Scientist: The target is the cold-shock protein CspA from Nocardia: MPEGSVKWFNIERGFGFIANDDGSDIYVHYTEIPSNRKNEDGYRYLRPEERVEFEIADGENDRLKAIDIRLVN

The starting antibody Fv, with its heavy chain (HC) and light chain (LC) each numbered sequentially, is: VH: QVQLVQSGAEVKKPGSSVKVSCKASGGSSNFYTVFMSWVRQAPGQGLEWMGGILPVIDTINYAQKFQGRVTITADESTSTAYMELSSLRSEDTAVYYCARHDYETNEDVWGQGTTVTVSS VL: DIQMTQSPSSVSTSVGDRVTITCRASQDISKLLAWYQQKPGKAPKLLIYDASNLQSGVPSRFSGSGSGTDFTLTISTLQPEDFATYYCQQDSLFTWTFGGGTKVDIK

Colleague: All the structures and binding outcomes here are computed predictions, not measurements.

Scientist: What happens in the first trial, LC Ser30Asn?

Colleague: It comes out level with the starting design in the prediction. Serine at this CDR-L1 position hydrogen bonds to the target's Tyr43, and asparagine does the same. One small polar side chain seems to stand in for another, and the baseline keeps serine.

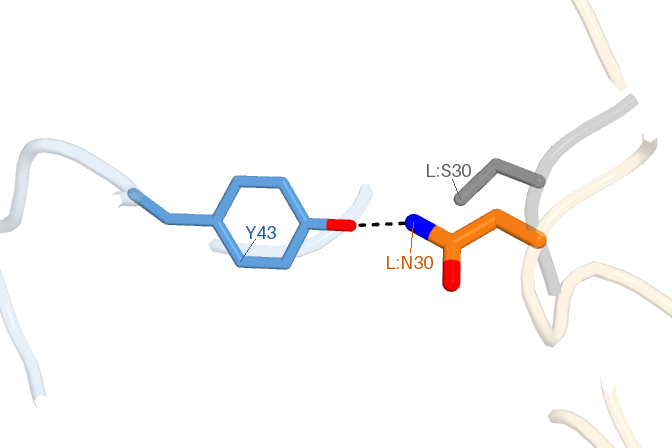
LC Ser30Asn beside the target's Tyr43, with the old side chain in gray, the new one in orange and target residues in blue. Only one of the repeated predictions is pictured each time, with dashes for its possible hydrogen bonds; the text counts only contacts that most of the models share.

Scientist: And HC Thr33Met, in CDR-H1?

Colleague: That comes out ahead in the prediction. Threonine rests against the target's Phe17, while the longer methionine keeps that contact and reaches its Asp25 as well. Elsewhere, LC Asp91 gains a backbone hydrogen bond with the target's Arg13. The extra reach probably helps cover this strand surface, and Met33 joins the baseline.

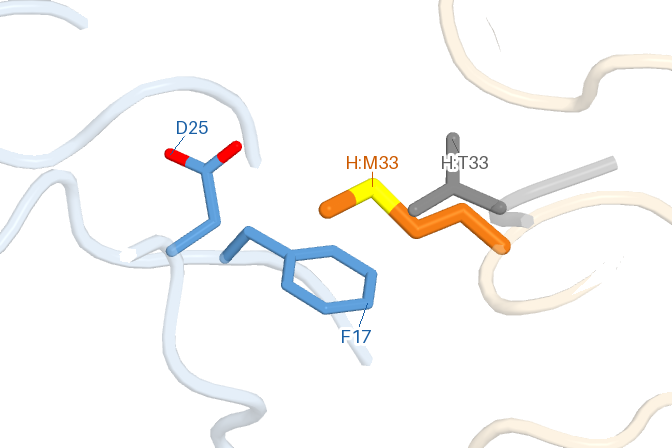
HC Thr33Met with the target's Phe17 and Asp25.

Scientist: How does HC Met33Thr + HC Glu104Arg do?

Colleague: It comes out far behind, with no reliable bound structure predicted. In the baseline, Met33 touches the target's Phe17 and Asp25, and Glu104 in CDR-H3 lies against the target's Trp8 and hydrogen bonds to it. The starting design docks with threonine at 33, so suspicion falls on arginine, which is larger than glutamate and cannot accept that bond. This trial doesn't separate the two, though, and neither is kept.

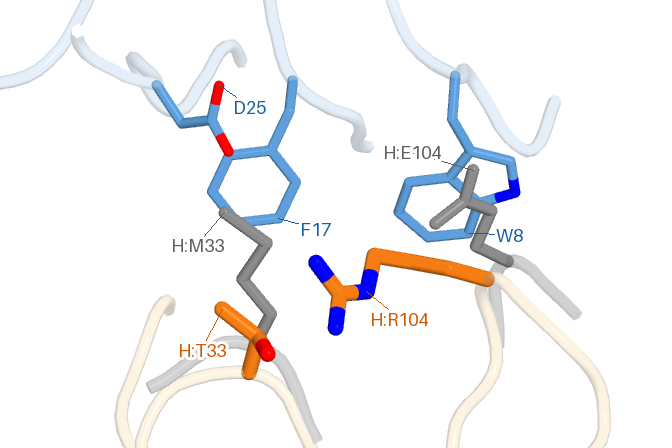
HC Met33Thr + HC Glu104Arg with the target's Trp8, Phe17 and Asp25.

Scientist: What about HC Asp58Asn + HC Tyr103Gln?

Colleague: The prediction puts the pair behind the baseline. Asp58 in CDR-H2 hydrogen bonds to the target's Asn61 and sits against its similarly charged Glu60. Tyr103 in CDR-H3 lies on the target's Arg13 and Phe15 and makes a backbone hydrogen bond with its Asn10. The variant's placement is too uncertain to show new contacts. Losing the aromatic ring could outweigh any relief of charge repulsion, but that is a guess, and the baseline stands.

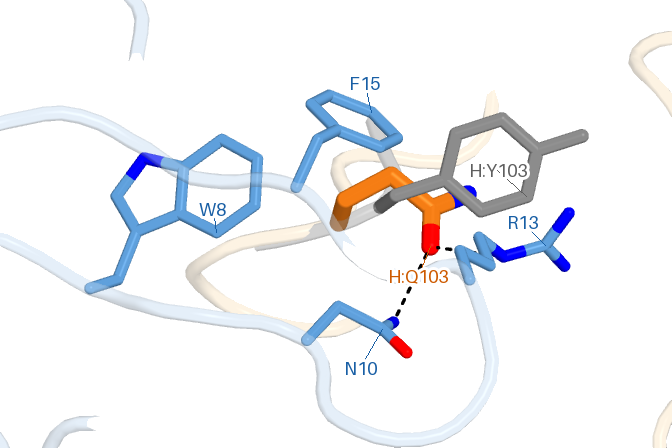
HC Tyr103Gln with the target's Trp8, Asn10, Arg13 and Phe15.

Scientist: Suppose we take HC Tyr32Thr + LC Asp91Asn.

Colleague: Together they come out behind in the prediction. Tyr32 in CDR-H1 touches the target's Phe17 and Arg63, whereas threonine holds no lasting contact. In CDR-L3, Asn91 still hydrogen bonds to the target's Arg13 but lacks aspartate's salt bridge. HC Val56 and HC Asp58 gain backbone hydrogen bonds with the target's Arg63 and Asn61, apparently too little to compensate. Either loss could matter, and both substitutions are dropped.

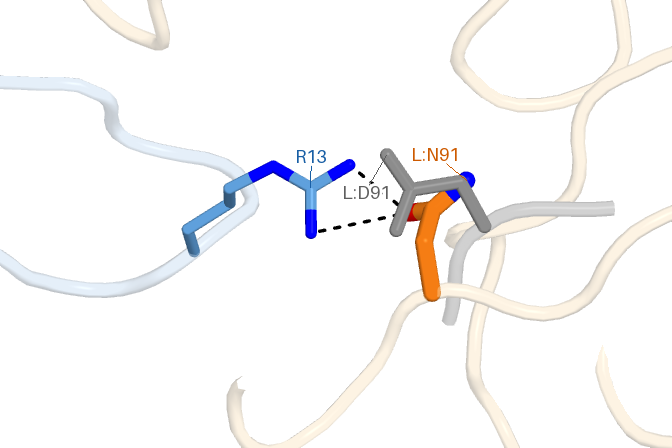
LC Asp91Asn with the target's Arg13.

Scientist: Does LC Ser30Asn behave differently with HC Met33 in place?

Colleague: No, it again comes out even in the prediction. In this baseline serine has no consistent contact with the target, and asparagine only grazes the target's Tyr43. The position looks peripheral, and serine stays.

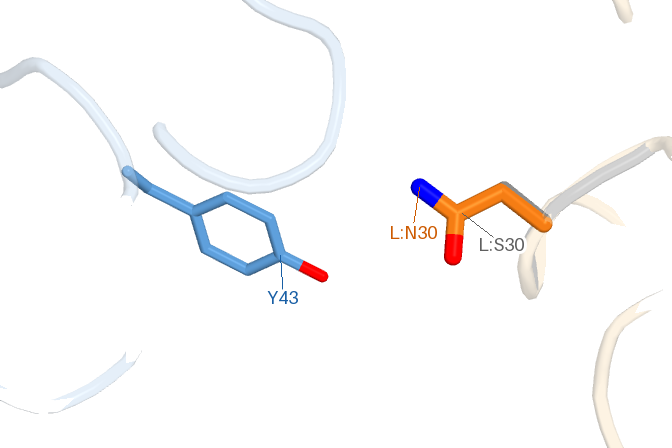
LC Ser30Asn near the target's Tyr43, with the old binder laid onto the new pose.

Scientist: Where does HC Pro55Val, in CDR-H2, land?

Colleague: About level with the baseline in the prediction. Both residues make a backbone hydrogen bond with the target's Arg63. That bond doesn't use the binder's side chain, which may be why the swap matters so little. Proline remains.

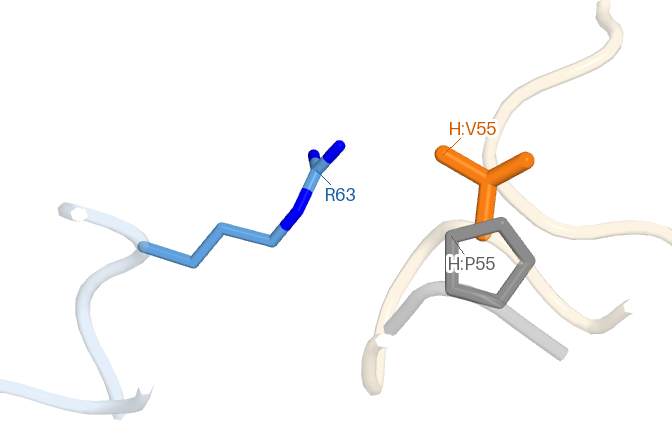
HC Pro55Val with the target's Arg63.

Scientist: And HC Ile57Thr, in the same loop?

Colleague: The prediction has it roughly tied. Isoleucine leans on the target's Tyr27, and threonine touches both that ring and Phe17. HC Met33 picks up the target's Lys7, and HC Val56 and HC Asp58 gain backbone hydrogen bonds with its Arg63 and Asn61. Against that, HC Tyr32 loses the target's Arg63, and HC Glu104 loses its hydrogen bond to the target's Trp8. The gains and losses seem to cancel, so isoleucine stays.

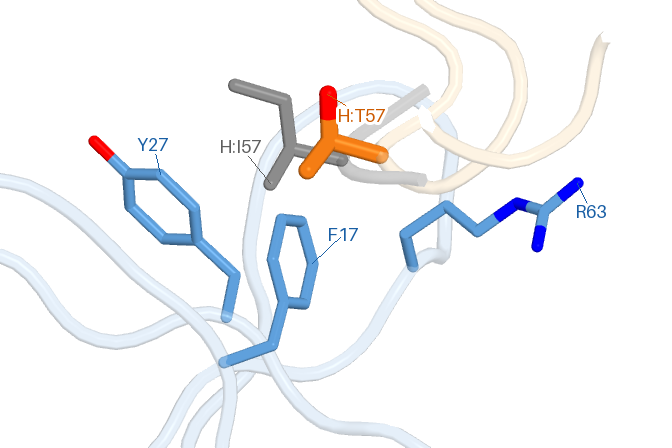
HC Ile57Thr with the target's Phe17, Tyr27 and Arg63, with the old binder laid onto the new pose.

Scientist: What does HC Tyr32Leu do?

Colleague: It comes out about even in the prediction. Leucine gives up tyrosine's packing against the target's Phe17 and Arg63, only brushing the latter, while HC Tyr103 gains contact with the target's Trp8. So a ring at 32 appears dispensable. That hints that LC Asp91Asn contributes to the setback with HC Tyr32Thr, although threonine and leucine need not behave alike. The baseline keeps tyrosine.

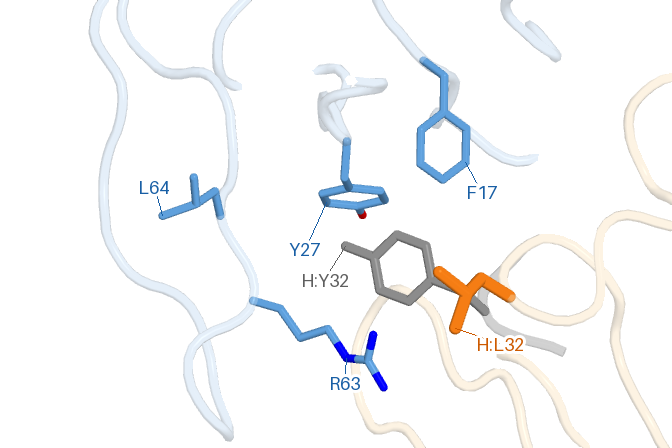
HC Tyr32Leu with the target's Phe17, Tyr27, Arg63 and Leu64.

Scientist: How about HC Pro55Ile + HC Thr105Asp?

Colleague: This pair comes out ahead in the prediction and becomes the baseline. Ile55 loses proline's backbone hydrogen bond with the target's Arg63 and has no stable contact of its own. Position 105, in CDR-H3, has none before or after. The contacts don't explain the gain. Loop shape or overall charge might, but neither substitution can take the credit alone.

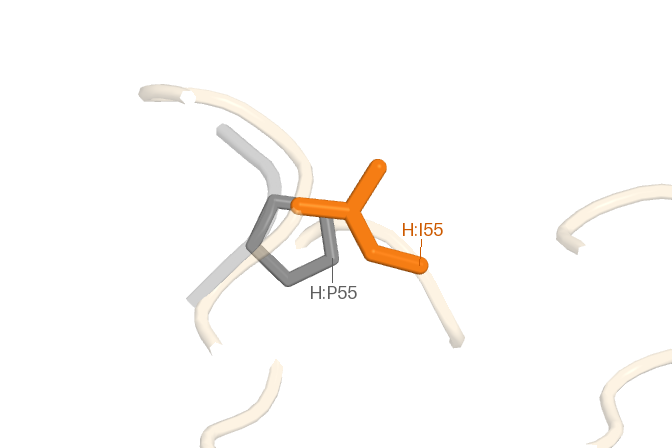
HC Pro55Ile, with the old binder laid onto the new pose and no target residue close enough to draw.

Scientist: What comes of HC Met33Lys?

Colleague: It comes out far ahead in the prediction. Like methionine, lysine lies against the target's Phe17 and Asp25, but its charged tip adds a salt bridge to Asp25. That pairing of a long hydrocarbon stem and a positive end probably outweighs having the target's Lys7 nearby. HC Ile55 also gains a backbone hydrogen bond with the target's Asn61, and HC Tyr103 now presses on its Asn10. The LC loses some packing against the target's Glu12 and Arg13. Lys33 is carried forward.

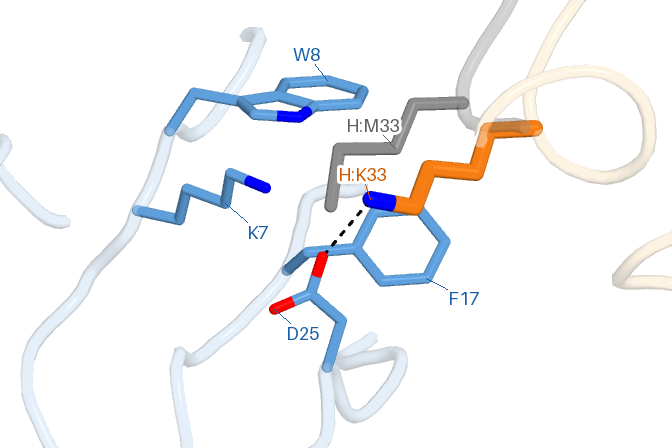
HC Met33Lys with the target's Lys7, Trp8, Phe17 and Asp25.

Scientist: And HC Leu54Phe + HC Ile57Val, both in CDR-H2?

Colleague: They come out far behind the baseline in the prediction. Phenylalanine settles against the target's Phe15, which leucine only skims, and valine keeps isoleucine's contact with the target's Tyr27. However, HC Lys33 loses its packing against the target's Asp25, and HC Tyr103 loses its packing against the target's Asn10. The bulkier ring may push neighboring loops out of position, though the valine could share the blame. Neither is kept.

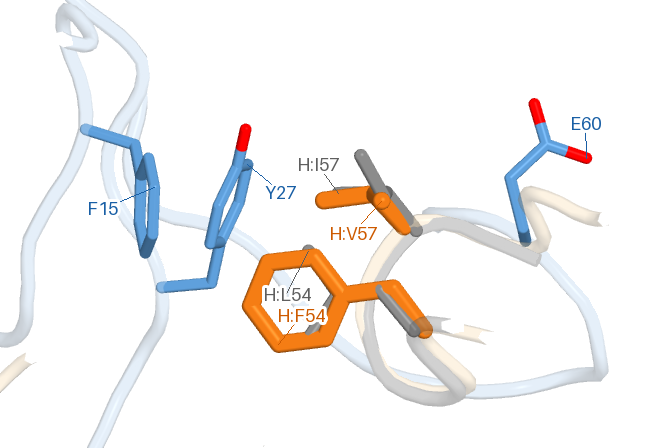
HC Leu54Phe + HC Ile57Val with the target's Phe15, Tyr27 and Glu60.

Scientist: What is the result for HC Glu104Ile?

Colleague: The prediction leaves it far behind, without a trustworthy binding arrangement. Glutamate both packs against the target's Trp8 and hydrogen bonds to it, and the branched, nonpolar isoleucine can form no such side-chain bond. This substitution stands alone, so the position clearly matters, which fits the result with arginine. Since HC Ile57Thr loses that hydrogen bond without a net cost, glutamate's shape or charge probably counts too. Glu104 stays.

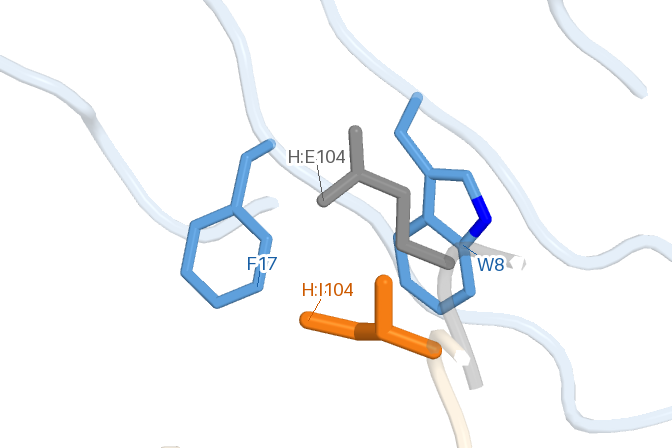
HC Glu104Ile with the target's Trp8 and Phe17.

Scientist: How does LC Asp50Asn, in CDR-L2, fare?

Colleague: It comes out ahead in the prediction and enters the baseline. Aspartate forms a salt bridge with the target's Arg13 but sits close to its negatively charged Glu12. Neutral asparagine gives up the bridge and rests against Glu12. Meanwhile, HC Asn106 gains a hydrogen bond to the target's Asn10, and LC Leu32 regains contact with its Arg13. Removing the repulsion seems worth the trade, perhaps because LC Asp91 still pairs with that arginine.

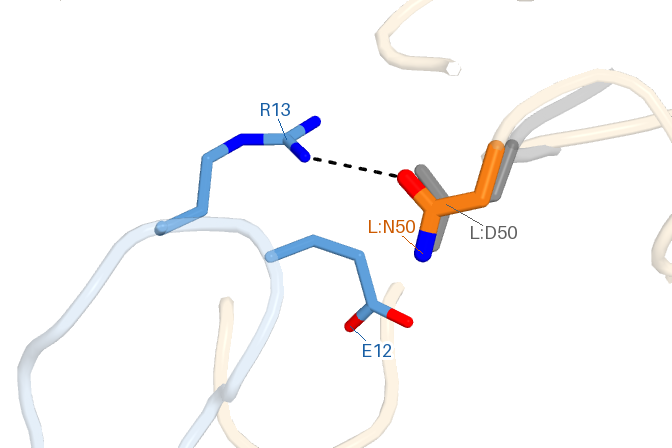
LC Asp50Asn with the target's Glu12 and Arg13.

Scientist: And HC Ile57His?

Colleague: That comes out far behind in the prediction. Histidine keeps isoleucine's packing against the target's Tyr27 and even adds a hydrogen bond to it. But three other contacts with the target disappear: HC Lys33's packing on Asp25, HC Asp58's packing on Asn61 and HC Asn106's hydrogen bond to Asn10. Fitting the ring may shift the wider interface, so isoleucine is retained.

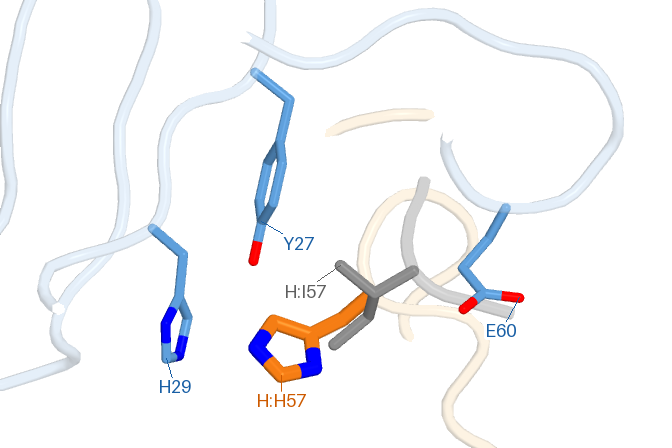
HC Ile57His with the target's Tyr27, His29 and Glu60.

Scientist: Which design is best overall?

Colleague: The one with HC Thr33Lys + HC Pro55Ile + HC Thr105Asp + LC Asp50Asn. It comes out far ahead of the start in the prediction, with a confidently modelled interface. Its sequence is: VH: QVQLVQSGAEVKKPGSSVKVSCKASGGSSNFYKVFMSWVRQAPGQGLEWMGGILIVIDTINYAQKFQGRVTITADESTSTAYMELSSLRSEDTAVYYCARHDYEDNEDVWGQGTTVTVSS VL: DIQMTQSPSSVSTSVGDRVTITCRASQDISKLLAWYQQKPGKAPKLLIYNASNLQSGVPSRFSGSGSGTDFTLTISTLQPEDFATYYCQQDSLFTWTFGGGTKVDIK

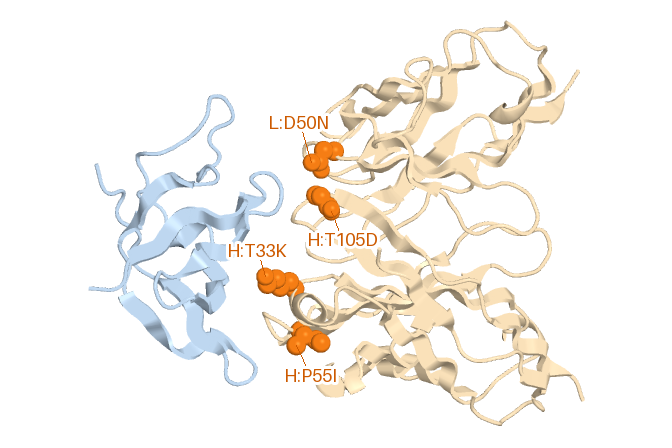
The whole final complex, with the target in pale blue, the binder in pale orange and side chains that differ from the start as orange spheres.

Scientist: So what does this target want from a binder?

Colleague: The predictions favor covering its aromatic strand surface while matching the charges around it. HC 33 does best with lysine, long enough to cross the target's Phe17 and pair with its Asp25. HC 104 favors glutamate against the target's Trp8. The best design also keeps HC Tyr103 across the target's Trp8, Asn10, Arg13 and Phe15, and compact HC Val56 and Ile57 against its Tyr27. At the target's Glu12 and Arg13 loop, the predictions favor a neutral residue at LC 50 and, less certainly, an acid at LC 91. HC Ile55 and Asp105 are favored as a pair for unclear reasons, while LC 30 and HC 32 allow some variation.

The predictions argue against isoleucine and probably arginine at HC 104, histidine at HC 57, and HC Leu54Phe + HC Ile57Val. Above all, they disfavor gaining one local contact at the expense of those around HC Lys33 and CDR-H3.